# Redesigning a nanobody against a peptidase C51 domain-containing protein

The target is a bacterial peptidase C51 domain-containing protein: MSQPYIKVLNRTDPNRCNCVKYARSKVSSLPYGLWTLWSKKRSINSQKPKKYSVAIMNVGFWGHVGFVKKVGSNHLTIREANYKSCTITERHDTAKALKIIGYYAK

The starting nanobody, numbered sequentially rather than by an antibody scheme: QVQLVESGGGLVQAGGSLRLSCAASGATSSIALMTWFRQAPGKEREFVAAVLVRSGSTTYLPSVKGRFTISRDNAKNTVYLQMSSLKPEDTAVYYCGGLALVNGDPDDPIFYWGQGTQVTVSS

In silico complex, binder last:
Amino acid sequence: MSQPYIKVLNRTDPNRCNCVKYARSKVSSLPYGLWTLWSKKRSINSQKPKKYSVAIMNVGFWGHVGFVKKVGSNHLTIREANYKSCTITERHDTAKALKIIGYYAK
Amino acid sequence: QVQLVESGGGLVQAGGSLRLSCAASGATSSIALMTWFRQAPGKEREFVAAVLVRSGSTTYLPSVKGRFTISRDNAKNTVYLQMSSLKPEDTAVYYCGGLALVNGDPDDPIFYWGQGTQVTVSS
């Protein structure tokens, strides 16, 4: 059974303060205009997690996005900017705990 | 720079109506999204409504949907919030907000706030 975790990967990535810019650096086809949760929701094209997709998270008015690095049976590994202020972090948890509401898959 | 000035607040009886206005000035062509938020005493600022400038698409806080309508006058750079069936729970300072795409980077917007206008709904 995998255990949830969060770890800081680095503090030097040029996109570390902007979750959308970081996600686009990993998934270049990510649509533009992802300013708010509402606009981020409009990018959702899948309800199934997929490795190397972008997860959309319901975390308030602005929303949040993260890069899906791995998909396990019950847990995902995501990498994201600015979950911790201006850092790149990796989180491992269930989609529900990560507050994921959908995915953008190329 | 973008400046936002709200007007139209006041005292109204429960069940009544009120129309708020938000006039935008400055670099208004850069505005991509206009919003209304509200803040009651002792509470965090709460999203109320938004309109996308280009498409006209709108979204609302669920508790105000059907009672409040956001609209925009394209010619005047003005956004409105028409509030009807007002309840004492709607009492708050209402803030206009605008999201602007500075430097032409659609991933790096700046959000501007107005100074707020008080709405008080008496029972």

All structures and outcomes here are computed, not measured, and real binding may differ.

## Step 1: P106L/F111W

Here's my read on P106L/F111W: predicted affinity falls sharply. In the starting nanobody's CDR3, Pro106 rests against the target's Tyr32 and makes a backbone hydrogen bond to its Trp35, while Phe111 lies against its Trp62. The variant has no reliable pose, so its contacts can't be read. Losing proline's rigidity or enlarging the ring could be responsible. The starting design remains the incumbent, our best so far.

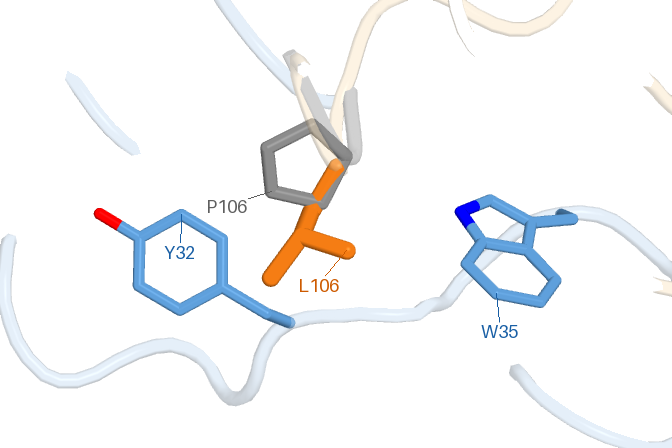
P106L near Tyr32 and Trp35, with the old side chain gray, the new one orange and target residues blue. Only one of the repeated predictions is pictured each time, with dashes for its possible hydrogen bonds; the discussion ignores those that don't recur across predictions.

## Step 2: P106L/D107E

If P106L/D107E were made, binding would be expected to suffer badly. CDR3's Asp107 forms a salt bridge with the target's Arg24, hydrogen-bonds to Asn18 through the backbone and nestles against Lys21 and Tyr32. Glutamate keeps the charge but reaches farther. Again no dependable pose emerges, which casts suspicion on the shared P106L without isolating it. The incumbent stays.

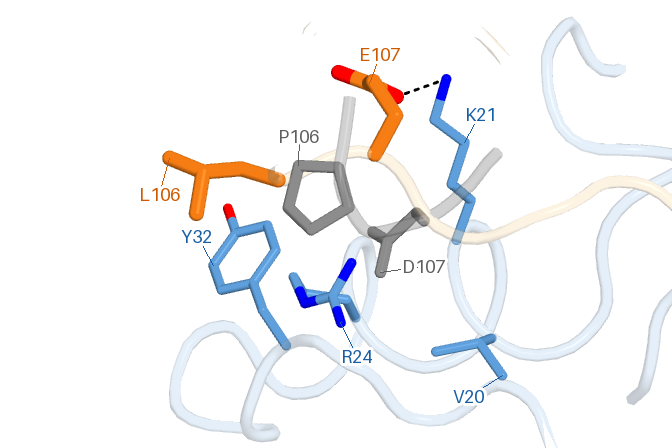
P106L and D107E with the target's Val20, Lys21, Arg24 and Tyr32.

## Step 3: L52M/S57D

What L52M/S57D produces is tighter predicted binding. In CDR2, Leu52 touched the target's Trp35 and Trp38. The longer, flexible methionine gives up Trp35 but lies along Trp38, Ser39 and Arg42. Asp57 keeps serine's contact with Trp38 and adds a salt bridge to the positively charged Arg42. Either substitution could drive the gain, and both enter the new incumbent.

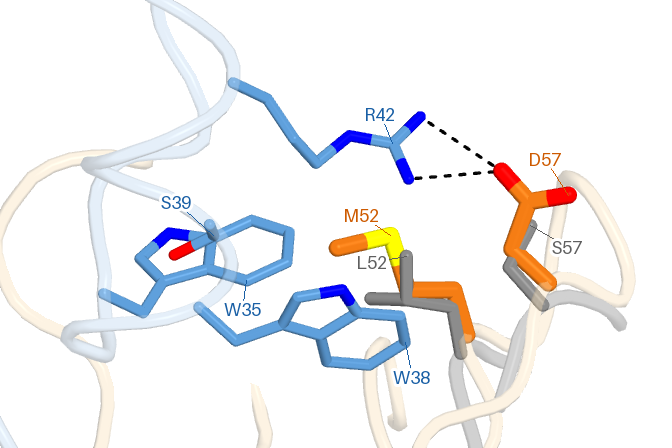
L52M and S57D with the target's Trp35, Trp38, Ser39 and Arg42.

## Step 4: M52I/P109Q

For binding, M52I/P109Q is predicted to be highly detrimental. The shorter, branched Ile52 reaches only the target's Trp38, losing Ser39 and Arg42. In CDR3, Gln109 touches the target's Trp35 as proline did, but is more polar. The binder's Leu33 also slips off Trp38, and a new salt bridge from its Asp108 to the target's Lys21 doesn't rescue the pair. Neither substitution is kept.

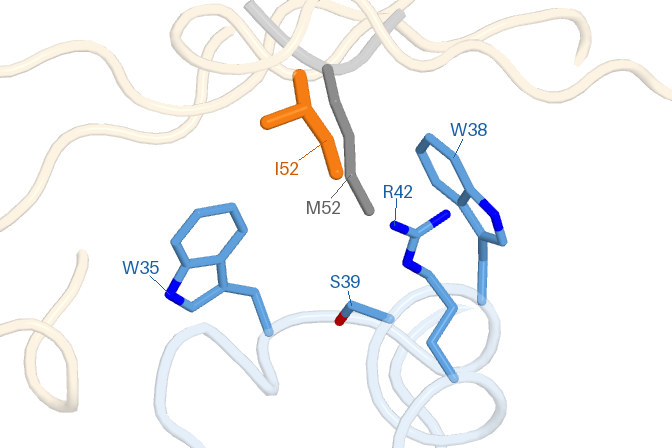
M52I beside the target's Trp35, Trp38, Ser39 and Arg42.

## Step 5: T59N/P109F

The expected consequence of T59N/P109F is stronger binding. CDR2's Asn59 touches the target's Trp38, just as threonine did. Phe109 extends proline's contact with Trp35 to the target's Trp62, and an aromatic ring plausibly suits these tryptophans. The binder's Asp108 also gains the salt bridge to the target's Lys21. Phenylalanine is the tempting explanation, though it isn't tested alone. Both substitutions join the incumbent.

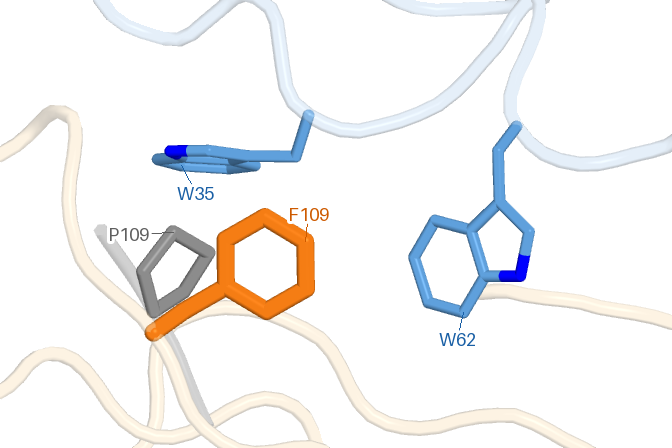
P109F with the target's Trp35 and Trp62.

## Step 6: N59D/L101R

My read on N59D/L101R is a loss in predicted affinity. Asp59 still touches the target's Trp38, but CDR3's Arg101 makes no lasting contact where leucine lay against the target's Trp35. The binder's Pro106 loses its hydrogen bond to that tryptophan too, while its Asp105 settles closer against the target's Lys21. Replacing a hydrophobic contact with a charged group may be the cost. The incumbent stands.

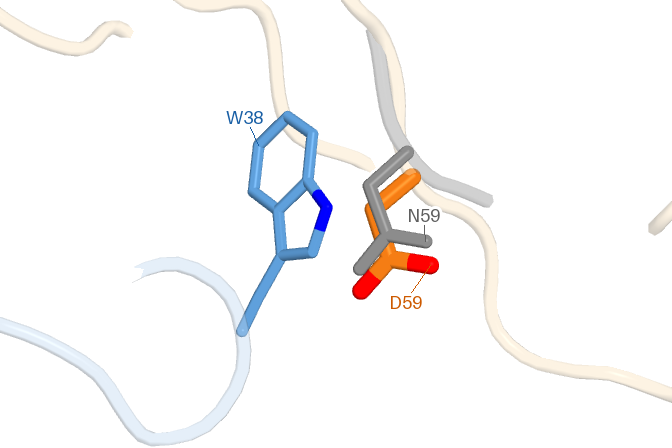
N59D beside the target's Trp38.

## Step 7: L33F/D57W

With L33F/D57W, modelled binding would be severely compromised. CDR1's Leu33 only grazes the target's Thr36 and Trp38, whereas phenylalanine meets Trp35, Thr36 and Phe61. Trp57 retains contact with Trp38 but cannot form the Arg42 salt bridge. The binder's Met52 shifts from Ser39 and Arg42 toward Trp35, and its Asn59 leaves Trp38. The added bulk seems to displace CDR2, and the pair is dropped.

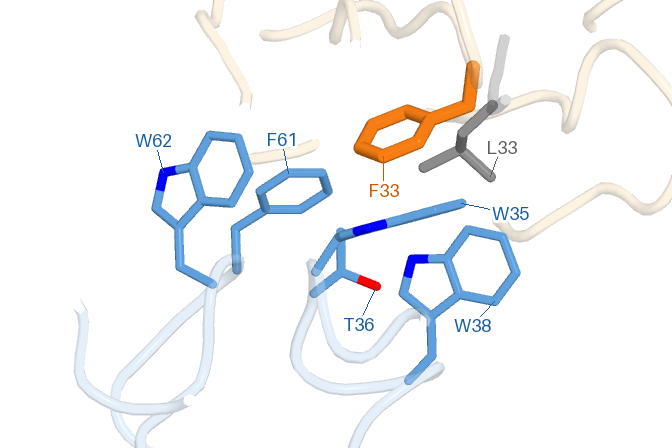
L33F among the target's Trp35, Thr36, Trp38, Phe61 and Trp62.

## Step 8: F109Y/F111W

F109Y/F111W produces much weaker predicted binding. Tyr109 keeps phenylalanine's partners, the target's Trp35 and Trp62, and Trp111 adds the target's Phe61 to its contact with Trp62. These contacts don't explain the drop. Perhaps a hydroxyl or a larger ring fits poorly in this aromatic cluster. The incumbent keeps both phenylalanines.

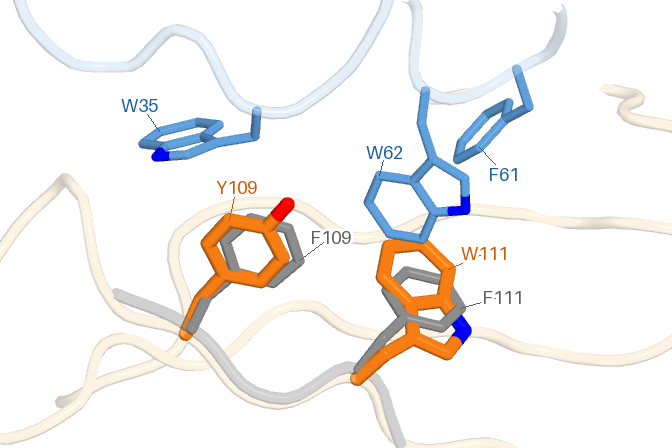
F109Y and F111W with the target's Trp35, Phe61 and Trp62.

## Step 9: N59W/D107Y

N59W/D107Y is expected to be very harmful to binding. It places large aromatics where Asn59 touched the target's Trp38 and Asp107 paired with its Arg24. No trustworthy pose results, so crowding and the lost charge are only possible causes. Neither substitution goes forward.

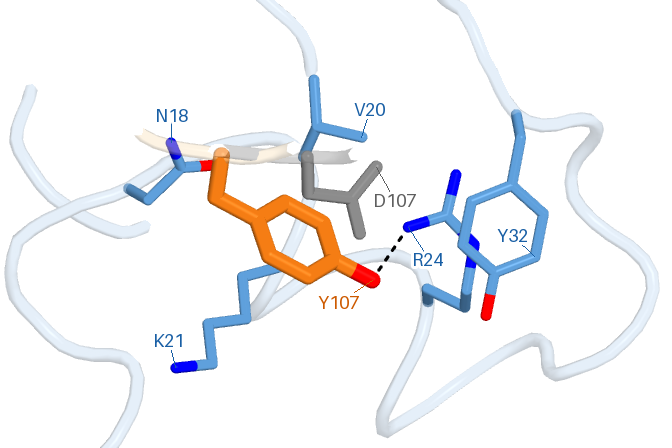
D107Y with the target's Asn18, Val20, Lys21, Arg24 and Tyr32.

## Step 10: M52I/F111E

The consequence of M52I/F111E is greatly weakened binding in the prediction. Ile52 again keeps the target's Trp38 but misses Ser39 and Arg42. Glu111 still touches the target's Trp62, though a carboxylate is probably a poor replacement for a ring against that nonpolar face. The incumbent is unchanged.

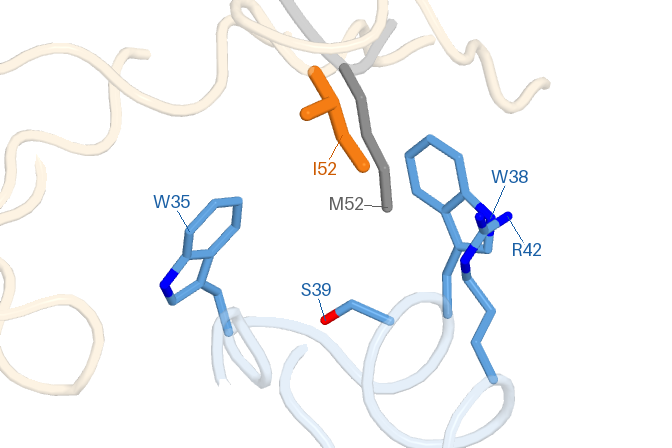
M52I near the target's Trp35, Trp38, Ser39 and Arg42.

## Step 11: M52F/T58N

I read M52F/T58N as a large loss in predicted affinity. Phe52 keeps all of methionine's target partners and adds Trp35, while CDR2's position 58 only skims the target's Trp38 with either side chain. The binder's Asp57, however, loses contact with Trp38. A rigid ring may unsettle the loop even as it touches more of the target. Both substitutions are discarded.

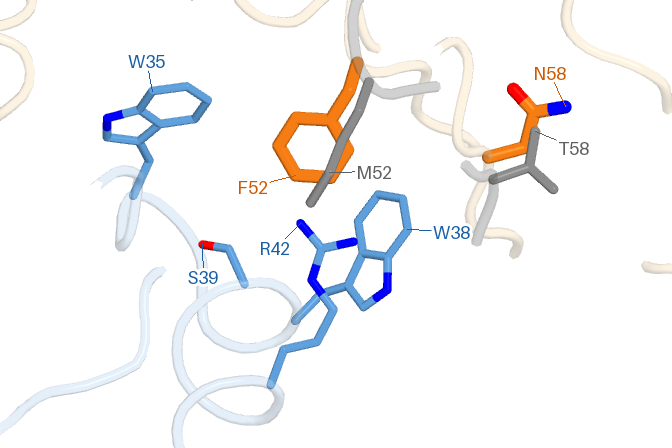
M52F and T58N with the target's Trp35, Trp38, Ser39 and Arg42.

## Step 12: T58S/D107H

If T58S/D107H were made, binding would be predicted to weaken. Ser58 is as peripheral as threonine. His107 keeps the target's Asn18 and Lys21, trades Tyr32 for Val20, and meets Arg24 with a hydrogen bond instead of a salt bridge. The binder's Asp105 and Asp108 also lose their bridges to Lys21. This positive patch seems to prefer aspartate at 107, which the incumbent retains.

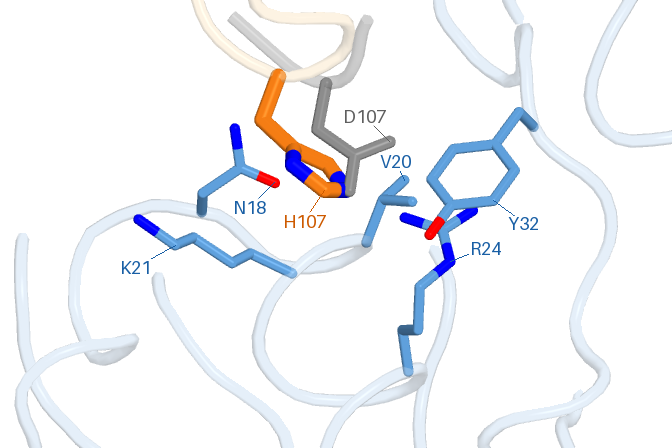
D107H among the target's Asn18, Val20, Lys21, Arg24 and Tyr32.

## Step 13: L33E/F109W

What L33E/F109W yields is far weaker modelled binding. Glu33 turns leucine's glancing touch into close contact and a hydrogen bond with the target's Trp38. Trp109 meets the target's Trp35 and Trp62, as phenylalanine did. Nothing in these contacts accounts for the loss, though burying a charge or oversizing the ring might. The incumbent stays.

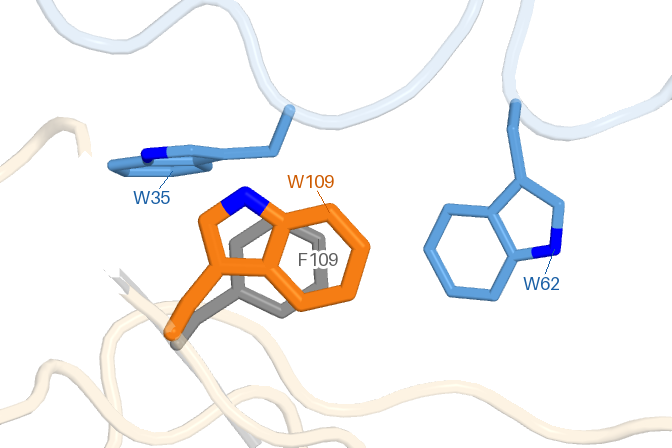
F109W with the target's Trp35 and Trp62.

## Step 14: M52F/D108E

For predicted binding, M52F/D108E is detrimental. This time Phe52 gains the target's Trp35 but loses Arg42, and the binder's Ala50 comes away from Trp38. CDR3's Glu108 preserves the salt bridge to the target's Lys21 and also leans against it. The disturbance in CDR2 looks the likelier cause, and neither substitution is adopted.

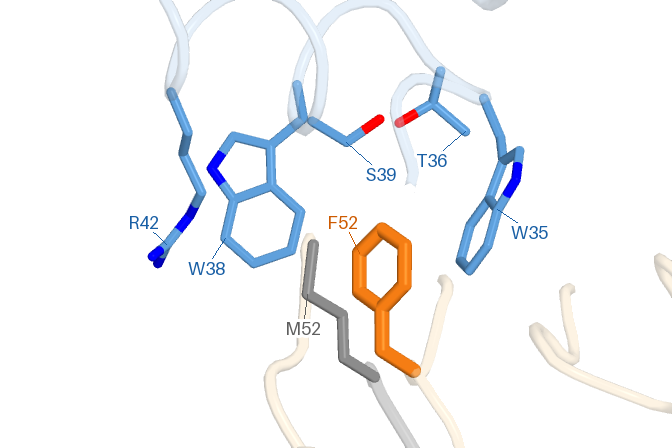
M52F with the target's Trp35, Thr36, Trp38, Ser39 and Arg42.

## Step 15: D105E/D108A

The computed consequence of D105E/D108A is roughly preserved binding. Both CDR3 aspartates formed salt bridges with the target's Lys21. Now Glu105 has no stable partner and Ala108 just brushes the target's Asn18. The binder's Pro106 loses its hydrogen bond to Trp35, and its Asp107 trades Tyr32 for Val20. The Lys21 bridges therefore look dispensable, but without a gain the incumbent holds.

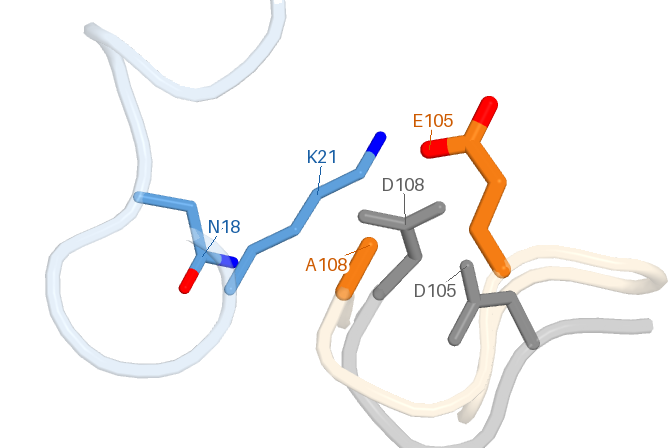
D105E and D108A near the target's Asn18 and Lys21.

## Step 16: M52I/D107N

My read on M52I/D107N is a steep fall in expected affinity. Ile52 once more loses the target's Ser39 and Arg42. Asn107, similar in shape to aspartate but neutral, keeps the target's Asn18 and Lys21, loses Tyr32 and offers Arg24 only a hydrogen bond. Either substitution could be costly, and neither is retained.

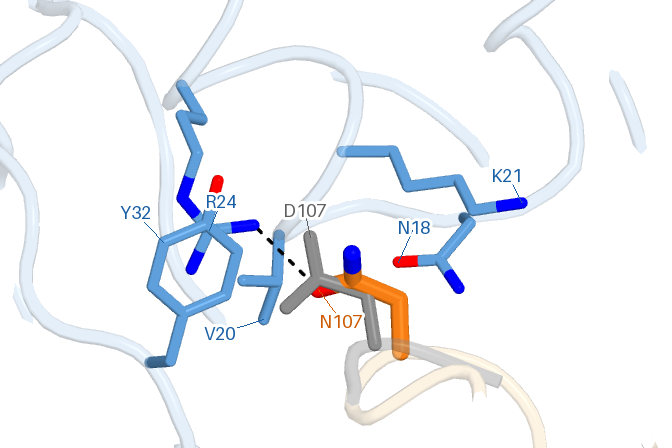
D107N with the target's Asn18, Val20, Lys21, Arg24 and Tyr32.

## Step 17: D108W/F109Y

With D108W/F109Y, predicted binding would be compromised. Trp108 exchanges the salt bridge for contact with the target's Asn18 and Lys21, while Tyr109 stays against its Trp35 and Trp62. Since step 15 tolerated losing that bridge, tryptophan's bulk or tyrosine's hydroxyl is the more plausible problem. The incumbent stands.

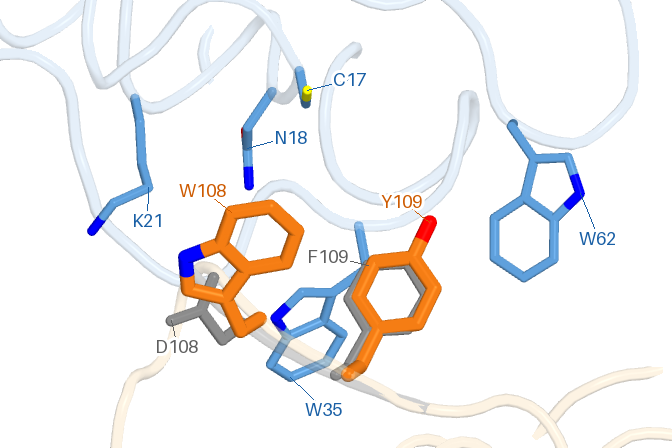
D108W and F109Y with the target's Cys17, Asn18, Lys21, Trp35 and Trp62.

## Step 18: D57S/D108E

D57S/D108E leaves modelled binding essentially unaltered. Ser57 still touches the target's Trp38 but gives up the Arg42 salt bridge. Glu108 keeps its bridge to the target's Lys21 and adds a hydrogen bond to Asn18. This hints that Met52 supplied much of step 3's gain, unless Glu108 is compensating here. The incumbent is kept.

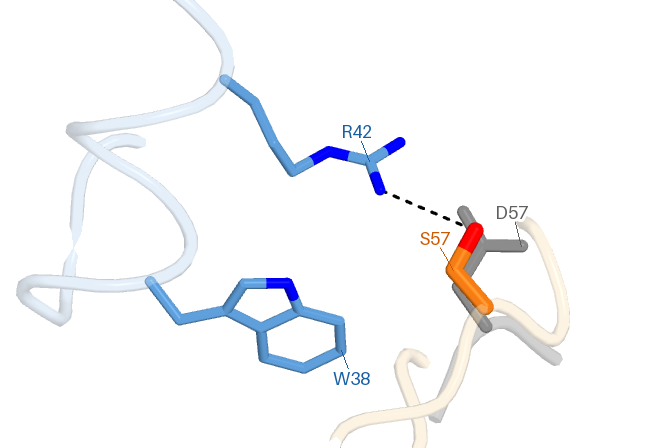
D57S beside the target's Trp38 and Arg42.

## Step 19: A32W/A50M

A32W/A50M is predicted to be detrimental to binding. CDR1's position 32 still touches the target's Trp35, and CDR2's position 50 its Trp38. The contacts offer no explanation, but the larger side chains find no new partners and may simply crowd the interface. Both alanines stay.

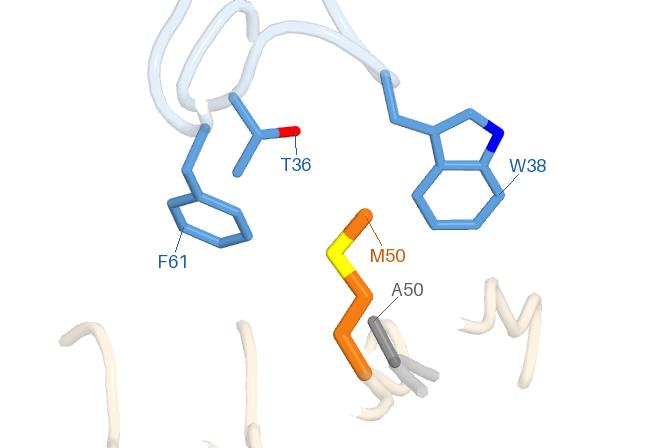
A50M with the target's Thr36, Trp38 and Phe61.

## The final design

The best design is the incumbent from step 5, carrying L52M/S57D/T59N/P109F. It has a confidently modelled interface and is predicted to bind far better than the starting nanobody.

Its sequence: QVQLVESGGGLVQAGGSLRLSCAASGATSSIALMTWFRQAPGKEREFVAAVMVRSGDTNYLPSVKGRFTISRDNAKNTVYLQMSSLKPEDTAVYYCGGLALVNGDPDDFIFYWGQGTQVTVSS

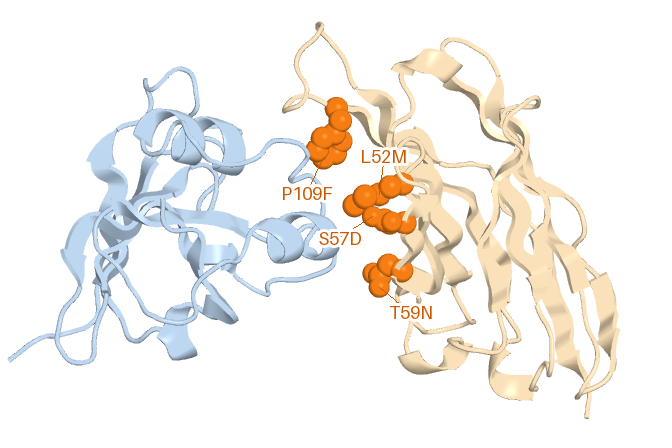
The final complex, with the target pale blue, the binder pale orange and side chains that differ from the start as orange spheres.

## What this target wants

The predictions favor well-fitted, largely nonpolar cover for the target's aromatic residues, although every substitution came paired, so individual preferences are inferred. On the binder, Ala32, Leu99, Leu101 and Phe109 meet Trp35, while Phe109 and Phe111 meet Trp62. The framework's Phe37 and Phe47, never varied, cover Phe61. Around the target's Trp38, the favored set is a small Ala50, modestly sized polar residues at 57 and 59, and a flexible Met52 that extends to Ser39 and Arg42.

At the target's positive patch, the predictions favor the binder's Pro106 against Tyr32 and its Asp107 paired with Arg24. Salt bridges from binder positions 57, 105 and 108 appear more negotiable.

The predictions disfavor isoleucine or phenylalanine at binder position 52, replacing Pro106 or Asp107, charges at 33, 101 or 111, and rings larger than phenylalanine's at 109 or 111. Extra bulk at 32, 33, 50, 57 or 59 also accompanied predicted losses, even when it added contacts.